Designing a nanobody against Chironomus acylphosphatase

The target is acylphosphatase from the midge Chironomus, and the binder is a 124-residue nanobody.

Target sequence: MGMDDTNLLVQCDFEVYGHVQGVGFTKHCRDNCLNAGIHGWVKNSKKGTIVGKMQGLKPEVDKMVEWLRHIGCPGSKIEKCEFENWNTINRVDYKDFEIRF

Starting nanobody: EVQLVESGGGLVRAGGSLRLSCAASLRTSSISILWMGWFRQDPGKEREFVAAIRSSDDYASYPDSVKGRFTISKDNARNAVYLQMNNLKPEDTAVYYCAVYTYSTRYGPFNKYWGQGTQVTVSS

Predicted complex (target, then binder):
């Protein structure tokens, strides 16, 4: 990993499997992302997972990835988490971080 | 803002057991611990996740490589986490690092702090 990637803006899509709906996961995810300056969205999917997109500075996105993989909100049980469409970006596409329905 | 003190590493024969300990010292009351856990690292490789325990409800997470052999536990009064390692294999040889994930309104939502590491060596 490059030594000067603290200013690198990245994005990814995520999907979280497990006992992750009905436990406040989207609210915690939104609050954490807003506080980290991460833009994007999160929602409960129809198949019972949590899905979303993150855009932000690489160090902050990397910490959210660890939260999504290993930590989760109180009451959740994470079975697996998939990340796709990783790339660098020049600007964020969202005004903030919102919960979609 | 968080200091970690690790102990319990050492040399053990395959099939043996070790118990690692890590205590966190929080500098200010505005910092809350979300998770404590353990990672391990061979020289020249990335750190590998070993175990984590969530402070709110003691939910523990492990990779398949250690599941059933390692048990993480915590003492909330001491801000301490323990890793009981049973049935150790030569593959478990590594430097083990304590990690703490915190939330703080002052320093942002996620800060990750590392201990200095403790060597675990499993001989055949």
């Amino acid at each position: 990993m490059g030594m000067d990637d603290t200013n690198l803006l990245v994005q990814c899509d995520f999907e979280v499997y497990g006992h992750v709906q009905g436990v406040g996961f989207t609210k915690h995810c939104r609050d954490n992302c807003l506080n980290a300056g991460i833009h994007g969205w999160v929602k409960n999917s129809k198949k019972g997972t949590i899905v979303g997109k993150m855009q932000g500075l690489k160090p902050e996105v990397d910490k959210m990835v660890e939260w999504l993989r290993h930590i989760g909100c109180p009451g959740s049980k994470i079975e697996k988490c998939e990340f796709e469409n990783w790339n660098t970006i020049n600007r964020v596409d969202y005004k903030d971080f919102e919960i979609r329905f | 803002e968080v200091q970690l003190v690790e102990s319990g590493g050492g040399l053990v024969r395959a099939g043996g057991s070790l118990r690692l300990s890590c205590a966190a010292s929080l500098r200010t009351s505005s910092i809350s611990i979300l998770w404590m856990g353990w990672f391990r690292q061979d020289p020249g490789k990335e750190r590998e996740f070993v175990a984590a325990i969530r402070s709110s409800d003691d939910y523990a997470s492990y990779p398949d490589s250690v599941k059933g052999r390692f048990t993480i536990s915590k003492d909330n009064a001491r801000n301490a986490v323990y890793l009981q390692m049973n049935n150790l294999k030569p593959e478990d040889t590594a430097v083990y690092y304590c990690a703490v994930y915190t939330y703080s309104t002052r320093y942002g939502p996620f800060n990750k702090y590392w201990g200095q590491g403790t060597q675990v060596t499993v001989s055949s």

The site spans two target helices, one bearing D31 to A36 and the other E60 to I71, then the loop from G72 to S76 and the strand residues K77 and I78. Numbering is sequential along each chain and follows no antibody scheme. All structures and effects on binding described here are computed predictions, not laboratory measurements. Each variant changes the nanobody and is compared with the working design, the best so far, which at first is the starting sequence.

The first change is P109K, at a CDR3 proline that rests against target N35 and A36. The variant is inferior by the score. It has no reliable modelled pose, so the contacts offer no explanation.

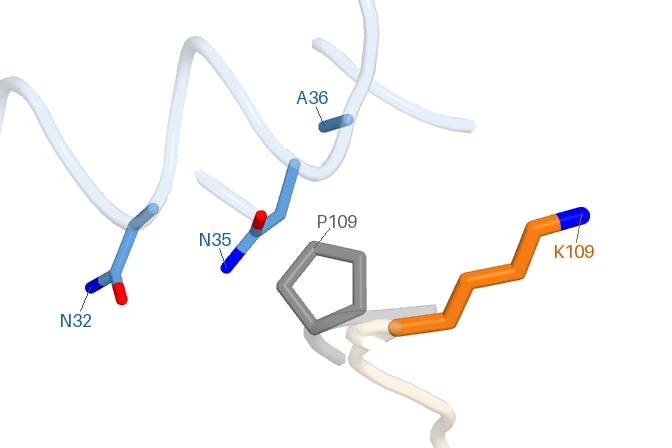
P109K beside target N32, N35 and A36, with the old side chain gray, the new one orange and target residues blue. Each close-up shows one of several predicted models, with close polar atoms joined by dashes; a bond that most other predictions lack is treated as absent in the text.

Y101F/P109K/F110M repeats that change with two more in CDR3. Y101 hydrogen-bonds to target E66, and F110 lies against target N32, K63, M64 and W67. This combination is superior by the score and becomes the working design. F101 packs on target E66 and I71, K109 forms a salt bridge with target E60, and M110 stays against target M64 and W67. The lysine apparently needs one or both companions, but their contributions cannot be separated.

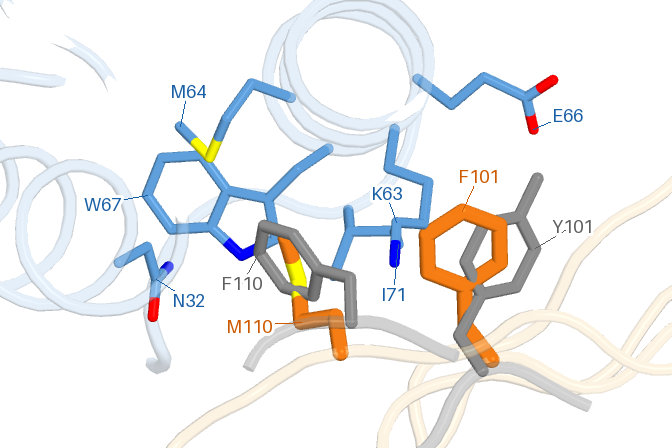
F110M and Y101F with target N32, K63, M64, E66, W67 and I71.

W35F/S56D/M110L alters all three CDRs: W35 contacts target H70 and I71, S56 target P74, and M110 target M64 and W67. The score is essentially level. F35 keeps I71, D56 only grazes P74, and L110 meets target N32 and W67. These substitutions may each be tolerated, or their effects may cancel.

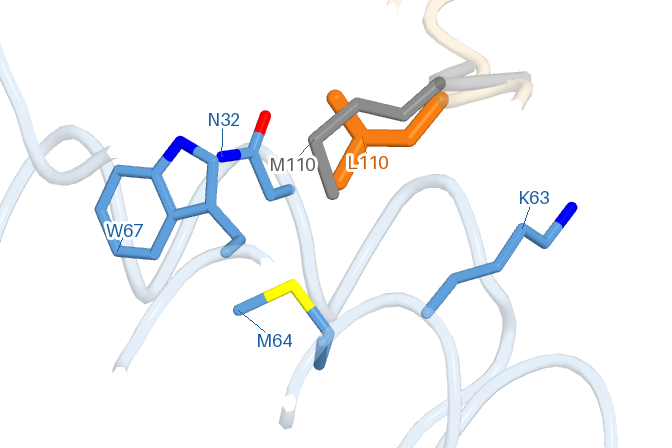
M110L with target N32, K63, M64 and W67.

W35A removes the CDR1 ring that lies against target H70 and I71. By the score this is far superior, and it is carried forward. A35 still touches I71, and binder N111 gains a hydrogen bond to target K63. The tryptophan may have crowded the interface, with alanine letting the nanobody settle more comfortably.

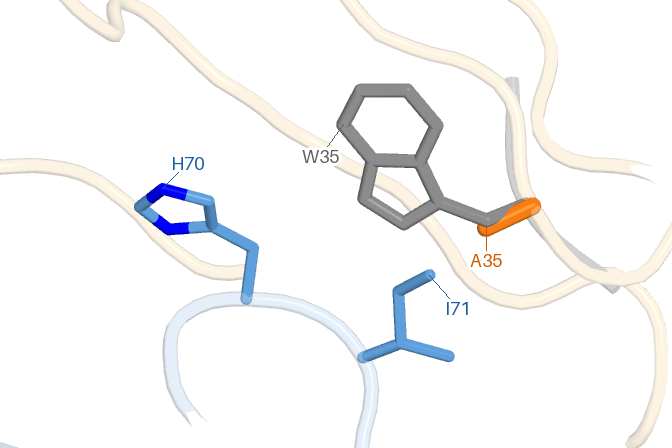
W35A beside target H70 and I71.

In D57W/S61L/K109H, the CDR2 residue D57 hydrogen-bonds to the backbone of target G75, S61 brushes target H70, and K109 pairs with target E60. The result is far inferior by the score, with no dependable pose. Tryptophan cannot accept the aspartate's hydrogen bond and histidine is mostly uncharged, so either could contribute, as could the added bulk at 61.

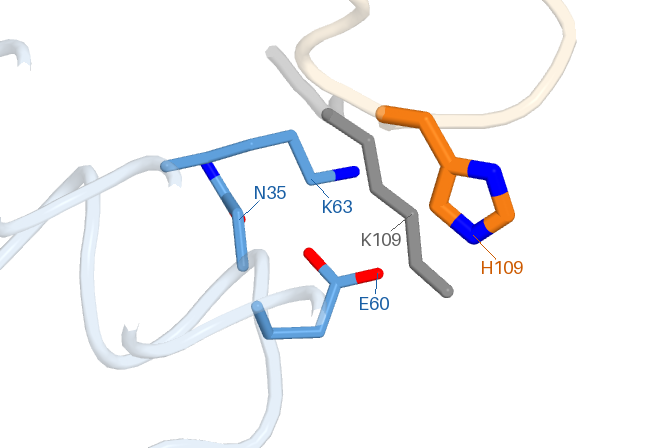
K109H, overlaid on the working design's pose, with target N35, E60 and K63.

Y103F deletes a CDR3 hydroxyl from a residue that hydrogen-bonds to target N35. The score hardly moves. F103 makes only glancing contact with N35, suggesting that the bond adds little.

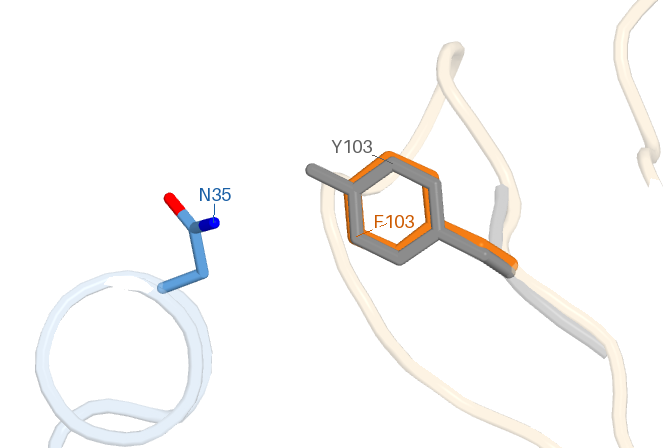
Y103F beside target N35.

S56F/D57Q/G108A replaces a serine against target P74, the aspartate bonded to target G75, and a CDR3 glycine that skims target N35. The score rates it far inferior. No convincing pose emerges. Position 57 is shared with the previous large loss, which makes it a suspect without isolating it.

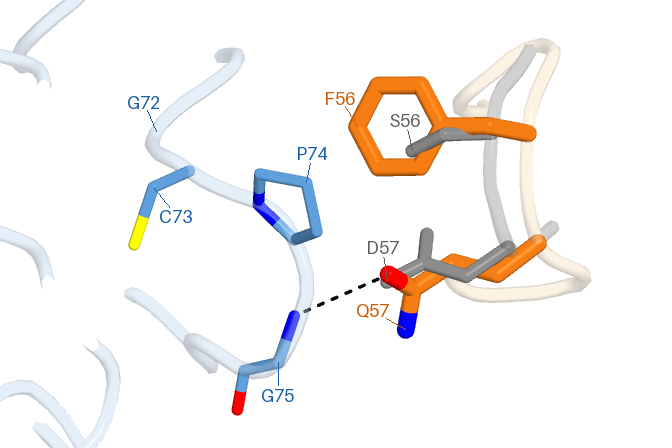
D57Q and S56F along target G72, C73, P74 and G75.

D57S tests the residue bonded to the target G75 backbone on its own. It is far inferior by the score. S57 finds no consistent target contact, and binder R54 stops packing on target I71. The carboxylate probably has the right reach and hydrogen-bond geometry to hold CDR2 against this loop.

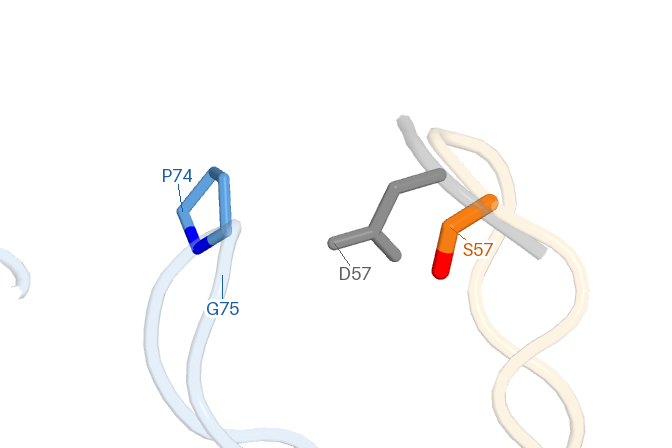
D57S near target P74 and G75.

Y59I changes a CDR2 tyrosine that lies along target K77 and hydrogen-bonds to the backbone of target I78. This variant is inferior by the score. Both contacts disappear, probably because the shorter, branched isoleucine cannot reach the strand.

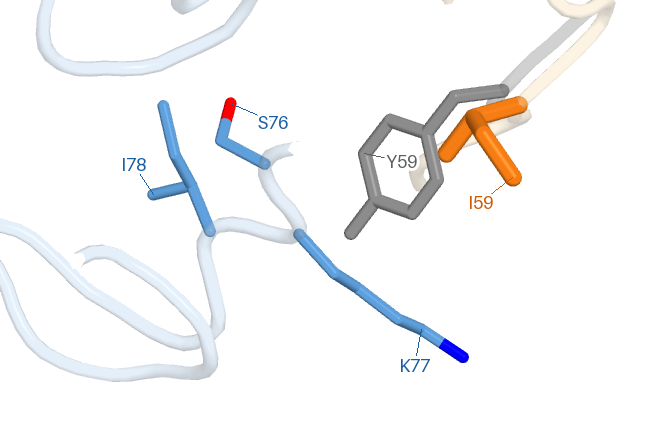
Y59I with target S76, K77 and I78.

N111D puts a negative charge where a CDR3 asparagine hydrogen-bonds to target K63. The two designs score about alike. D111 forms a salt bridge with K63, but the cost of taking the charges out of water may offset their attraction.

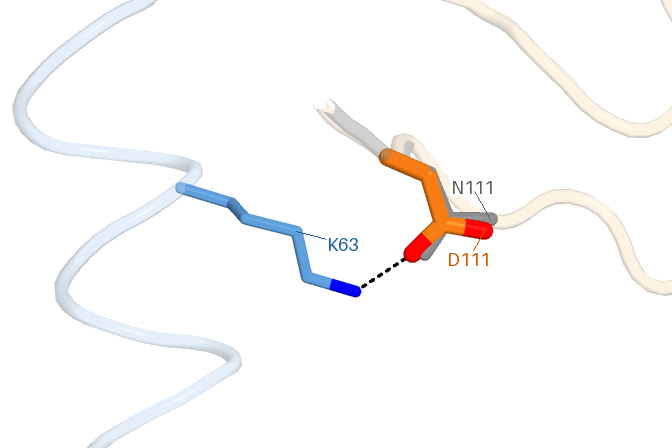
N111D beside target K63.

K112I replaces the CDR3 lysine that forms a salt bridge with target E66. The score ranks it superior, and it joins the working design. I112 packs against target K63 and E66, while binder M110 trades its backbone hydrogen bond to K63 for packing. Covering the hydrocarbon stems of these charged residues seems to be worth more than the ion pair.

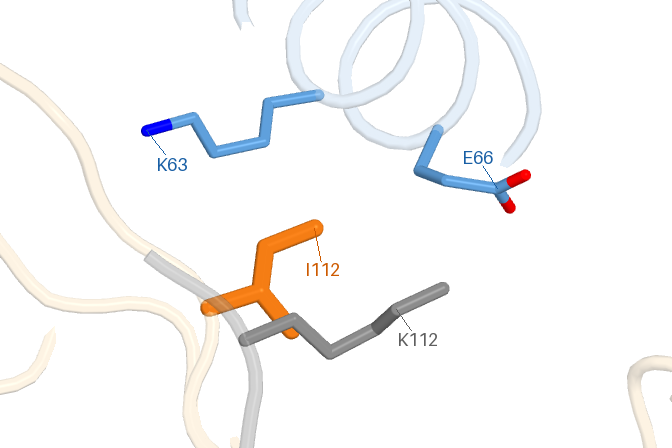
K112I with target K63 and E66.

S56E/F101P changes the serine on target P74 and the phenylalanine on target E66 and I71. It proves far inferior by the score. E56 retains P74, but P101 loses E66, and binder A35, Y59 and S61 each lose a contact. Proline is the likelier cause, since it removes the ring and constrains the backbone, though neither change is isolated.

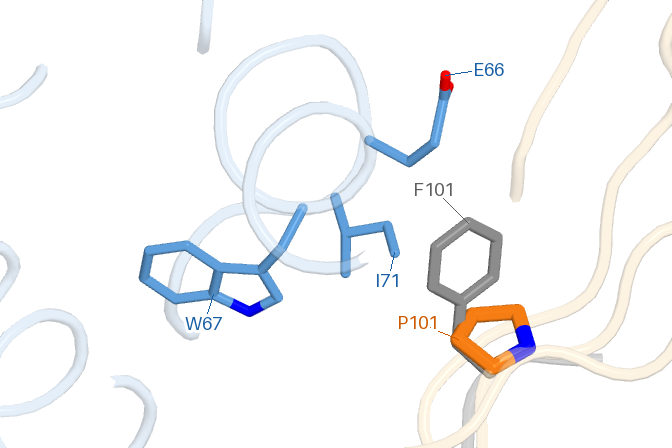
F101P with target E66, W67 and I71.

Y103W enlarges a ring that, in the current pose, just reaches target N32. There is no appreciable difference in score. W103 only brushes target N32 and N35, so the extra surface seems to go unused.

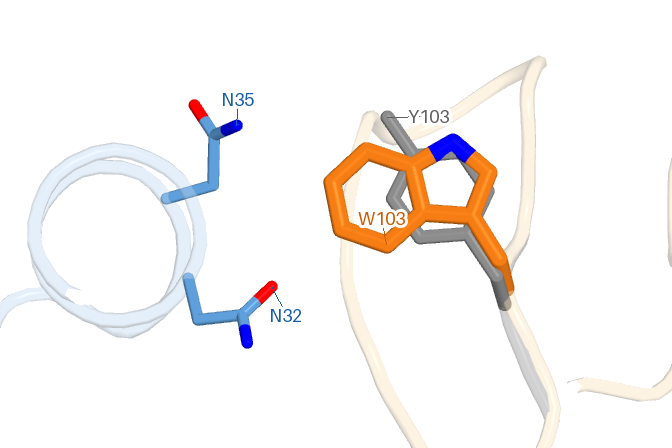
Y103W near target N32 and N35.

S56P/Y59F/G108K involves S56 on target P74, Y59 on target K77 and I78, and G108, whose backbone now hydrogen-bonds to target N35. The variant ties, roughly, with the working design. P56 and K108 preserve their predecessors' contacts, while F59 keeps K77 but loses the I78 bond. Set beside Y59I, this suggests that the ring matters more than its hydroxyl.

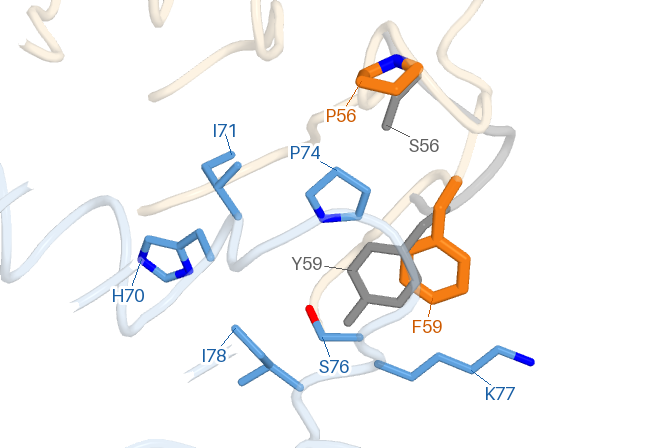
Y59F and S56P with target H70, I71, P74, S76, K77 and I78.

I112P substitutes the isoleucine lying across target K63 and E66. By the score, it is far inferior. P112 touches only K63, and binder R54 and S61 lose backbone hydrogen bonds to target C73 and H70. Proline may distort the end of CDR3 enough to shift the whole nanobody.

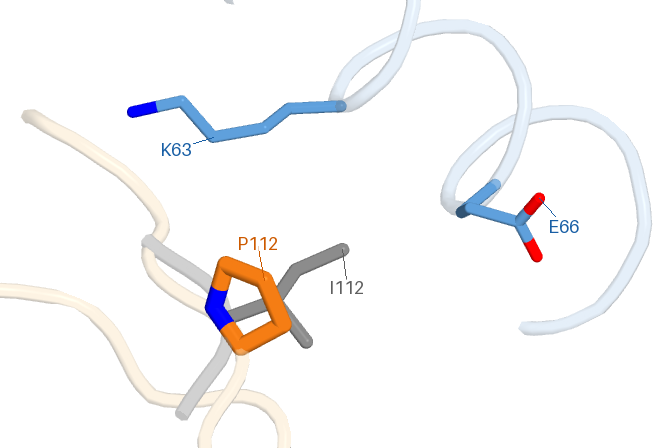
I112P with target K63 and E66.

Y103W/G108L changes both the tyrosine skimming target N32 and the glycine bonded to target N35. The pair is superior by the score and is kept. W103 now packs on target D31 and N32, and L108 retains the backbone bond. Binder F101 gains target W67, and K109 gains target N35 and A36. Since Y103W alone was neutral, leucine makes the difference, perhaps by shaping CDR3, though it may need the tryptophan.

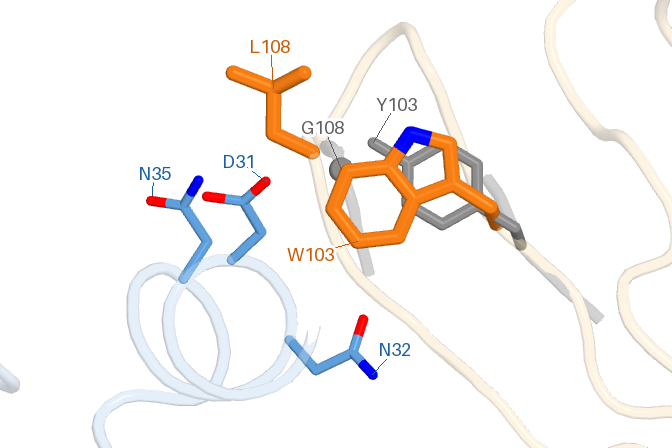
G108L and Y103W with target D31, N32 and N35.

D57Q/S61D/F101S replaces residues bonded to the target backbone at G75 and H70, plus the ring on target E66, W67 and I71. The score marks it as far inferior. It yields no trustworthy pose, and although every change to D57 has accompanied a large loss, all three substitutions could contribute.

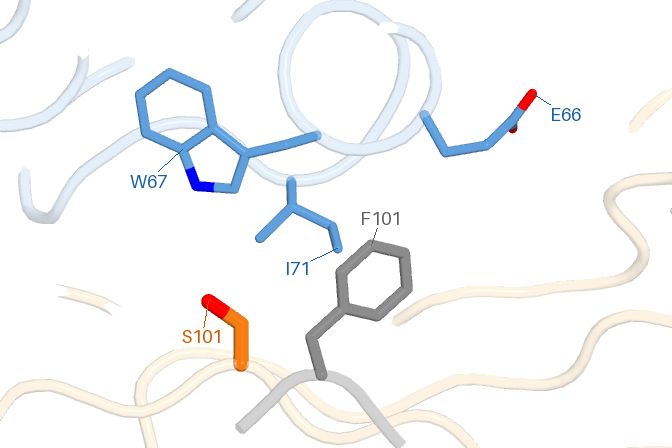
F101S, one of the three changes, with target E66, W67 and I71.

R54Y/Y59F/F101Y alters the contacts with target K77 and I78 at 59 and with target E66, W67 and I71 at 101. It also replaces the CDR2 arginine that hydrogen-bonds to the backbone of target I71, C73 and S76. This set is far inferior by the score, and its pose is uncertain. F59 and Y101 have each appeared in designs with defined poses, so losing the arginine's several hydrogen-bond donors is the likeliest cause, although it is not tested alone.

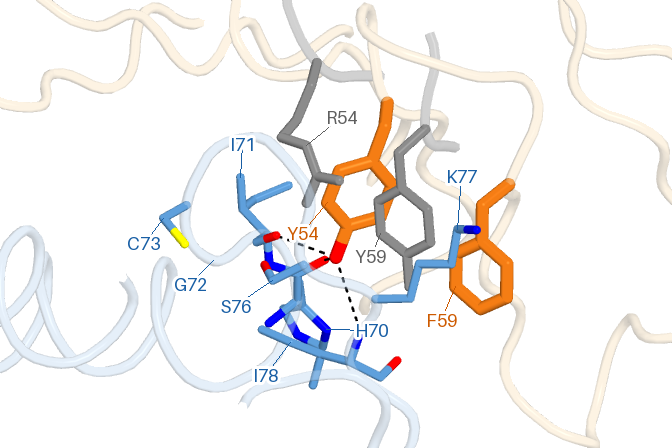
R54Y and Y59F with target H70, I71, G72, C73, S76, K77 and I78.

F101S by itself removes the ring from target E66, W67 and I71. The outcome is far inferior by the score. S101 scarcely reaches I71, and binder Y59, S61 and W103 each lose a contact. The ring appears to brace the wider interface, consistent with the earlier losses involving position 101.

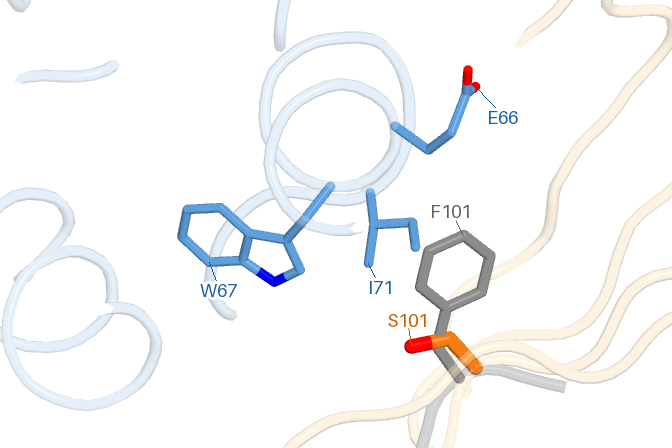
F101S alone, with target E66, W67 and I71.

The best design overall carries W35A/Y101F/Y103W/G108L/P109K/F110M/K112I. It is far superior to the start by the score, and its predicted interface is confident.

Final nanobody: EVQLVESGGGLVRAGGSLRLSCAASLRTSSISILAMGWFRQDPGKEREFVAAIRSSDDYASYPDSVKGRFTISKDNARNAVYLQMNNLKPEDTAVYYCAVFTWSTRYLKMNIYWGQGTQVTVSS

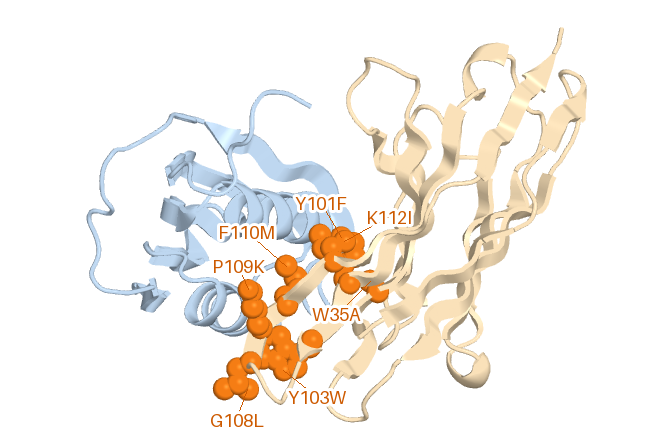
The final complex, with the target pale blue, the binder pale orange and the side chains that differ from the start as orange spheres.

Along the target's loop and strand, the predictions favor keeping CDR2 intact: arginine at binder position 54 to bond with the backbone from I71 to S76, aspartate at 57 for G75, and an aromatic ring at 59 against K77. On the helices, they favor phenylalanine at binder position 101 over target E66, W67 and I71, a small alanine at 35 beside target I71, and isoleucine at 112 across target K63 and E66. Other choices are supported only in combination: W103 with L108 near target D31, N32 and N35, and K109 toward target E60 with F101 and M110, the methionine covering target M64 and W67.

The predictions argue against replacing D57, restoring tryptophan at 35, removing the ring at 59 or 101, or placing proline at 112. An added salt bridge to target K63 brings no clear predicted gain. This target appears to favor precise hydrogen bonds to its exposed backbone and well-fitted nonpolar packing on its helices.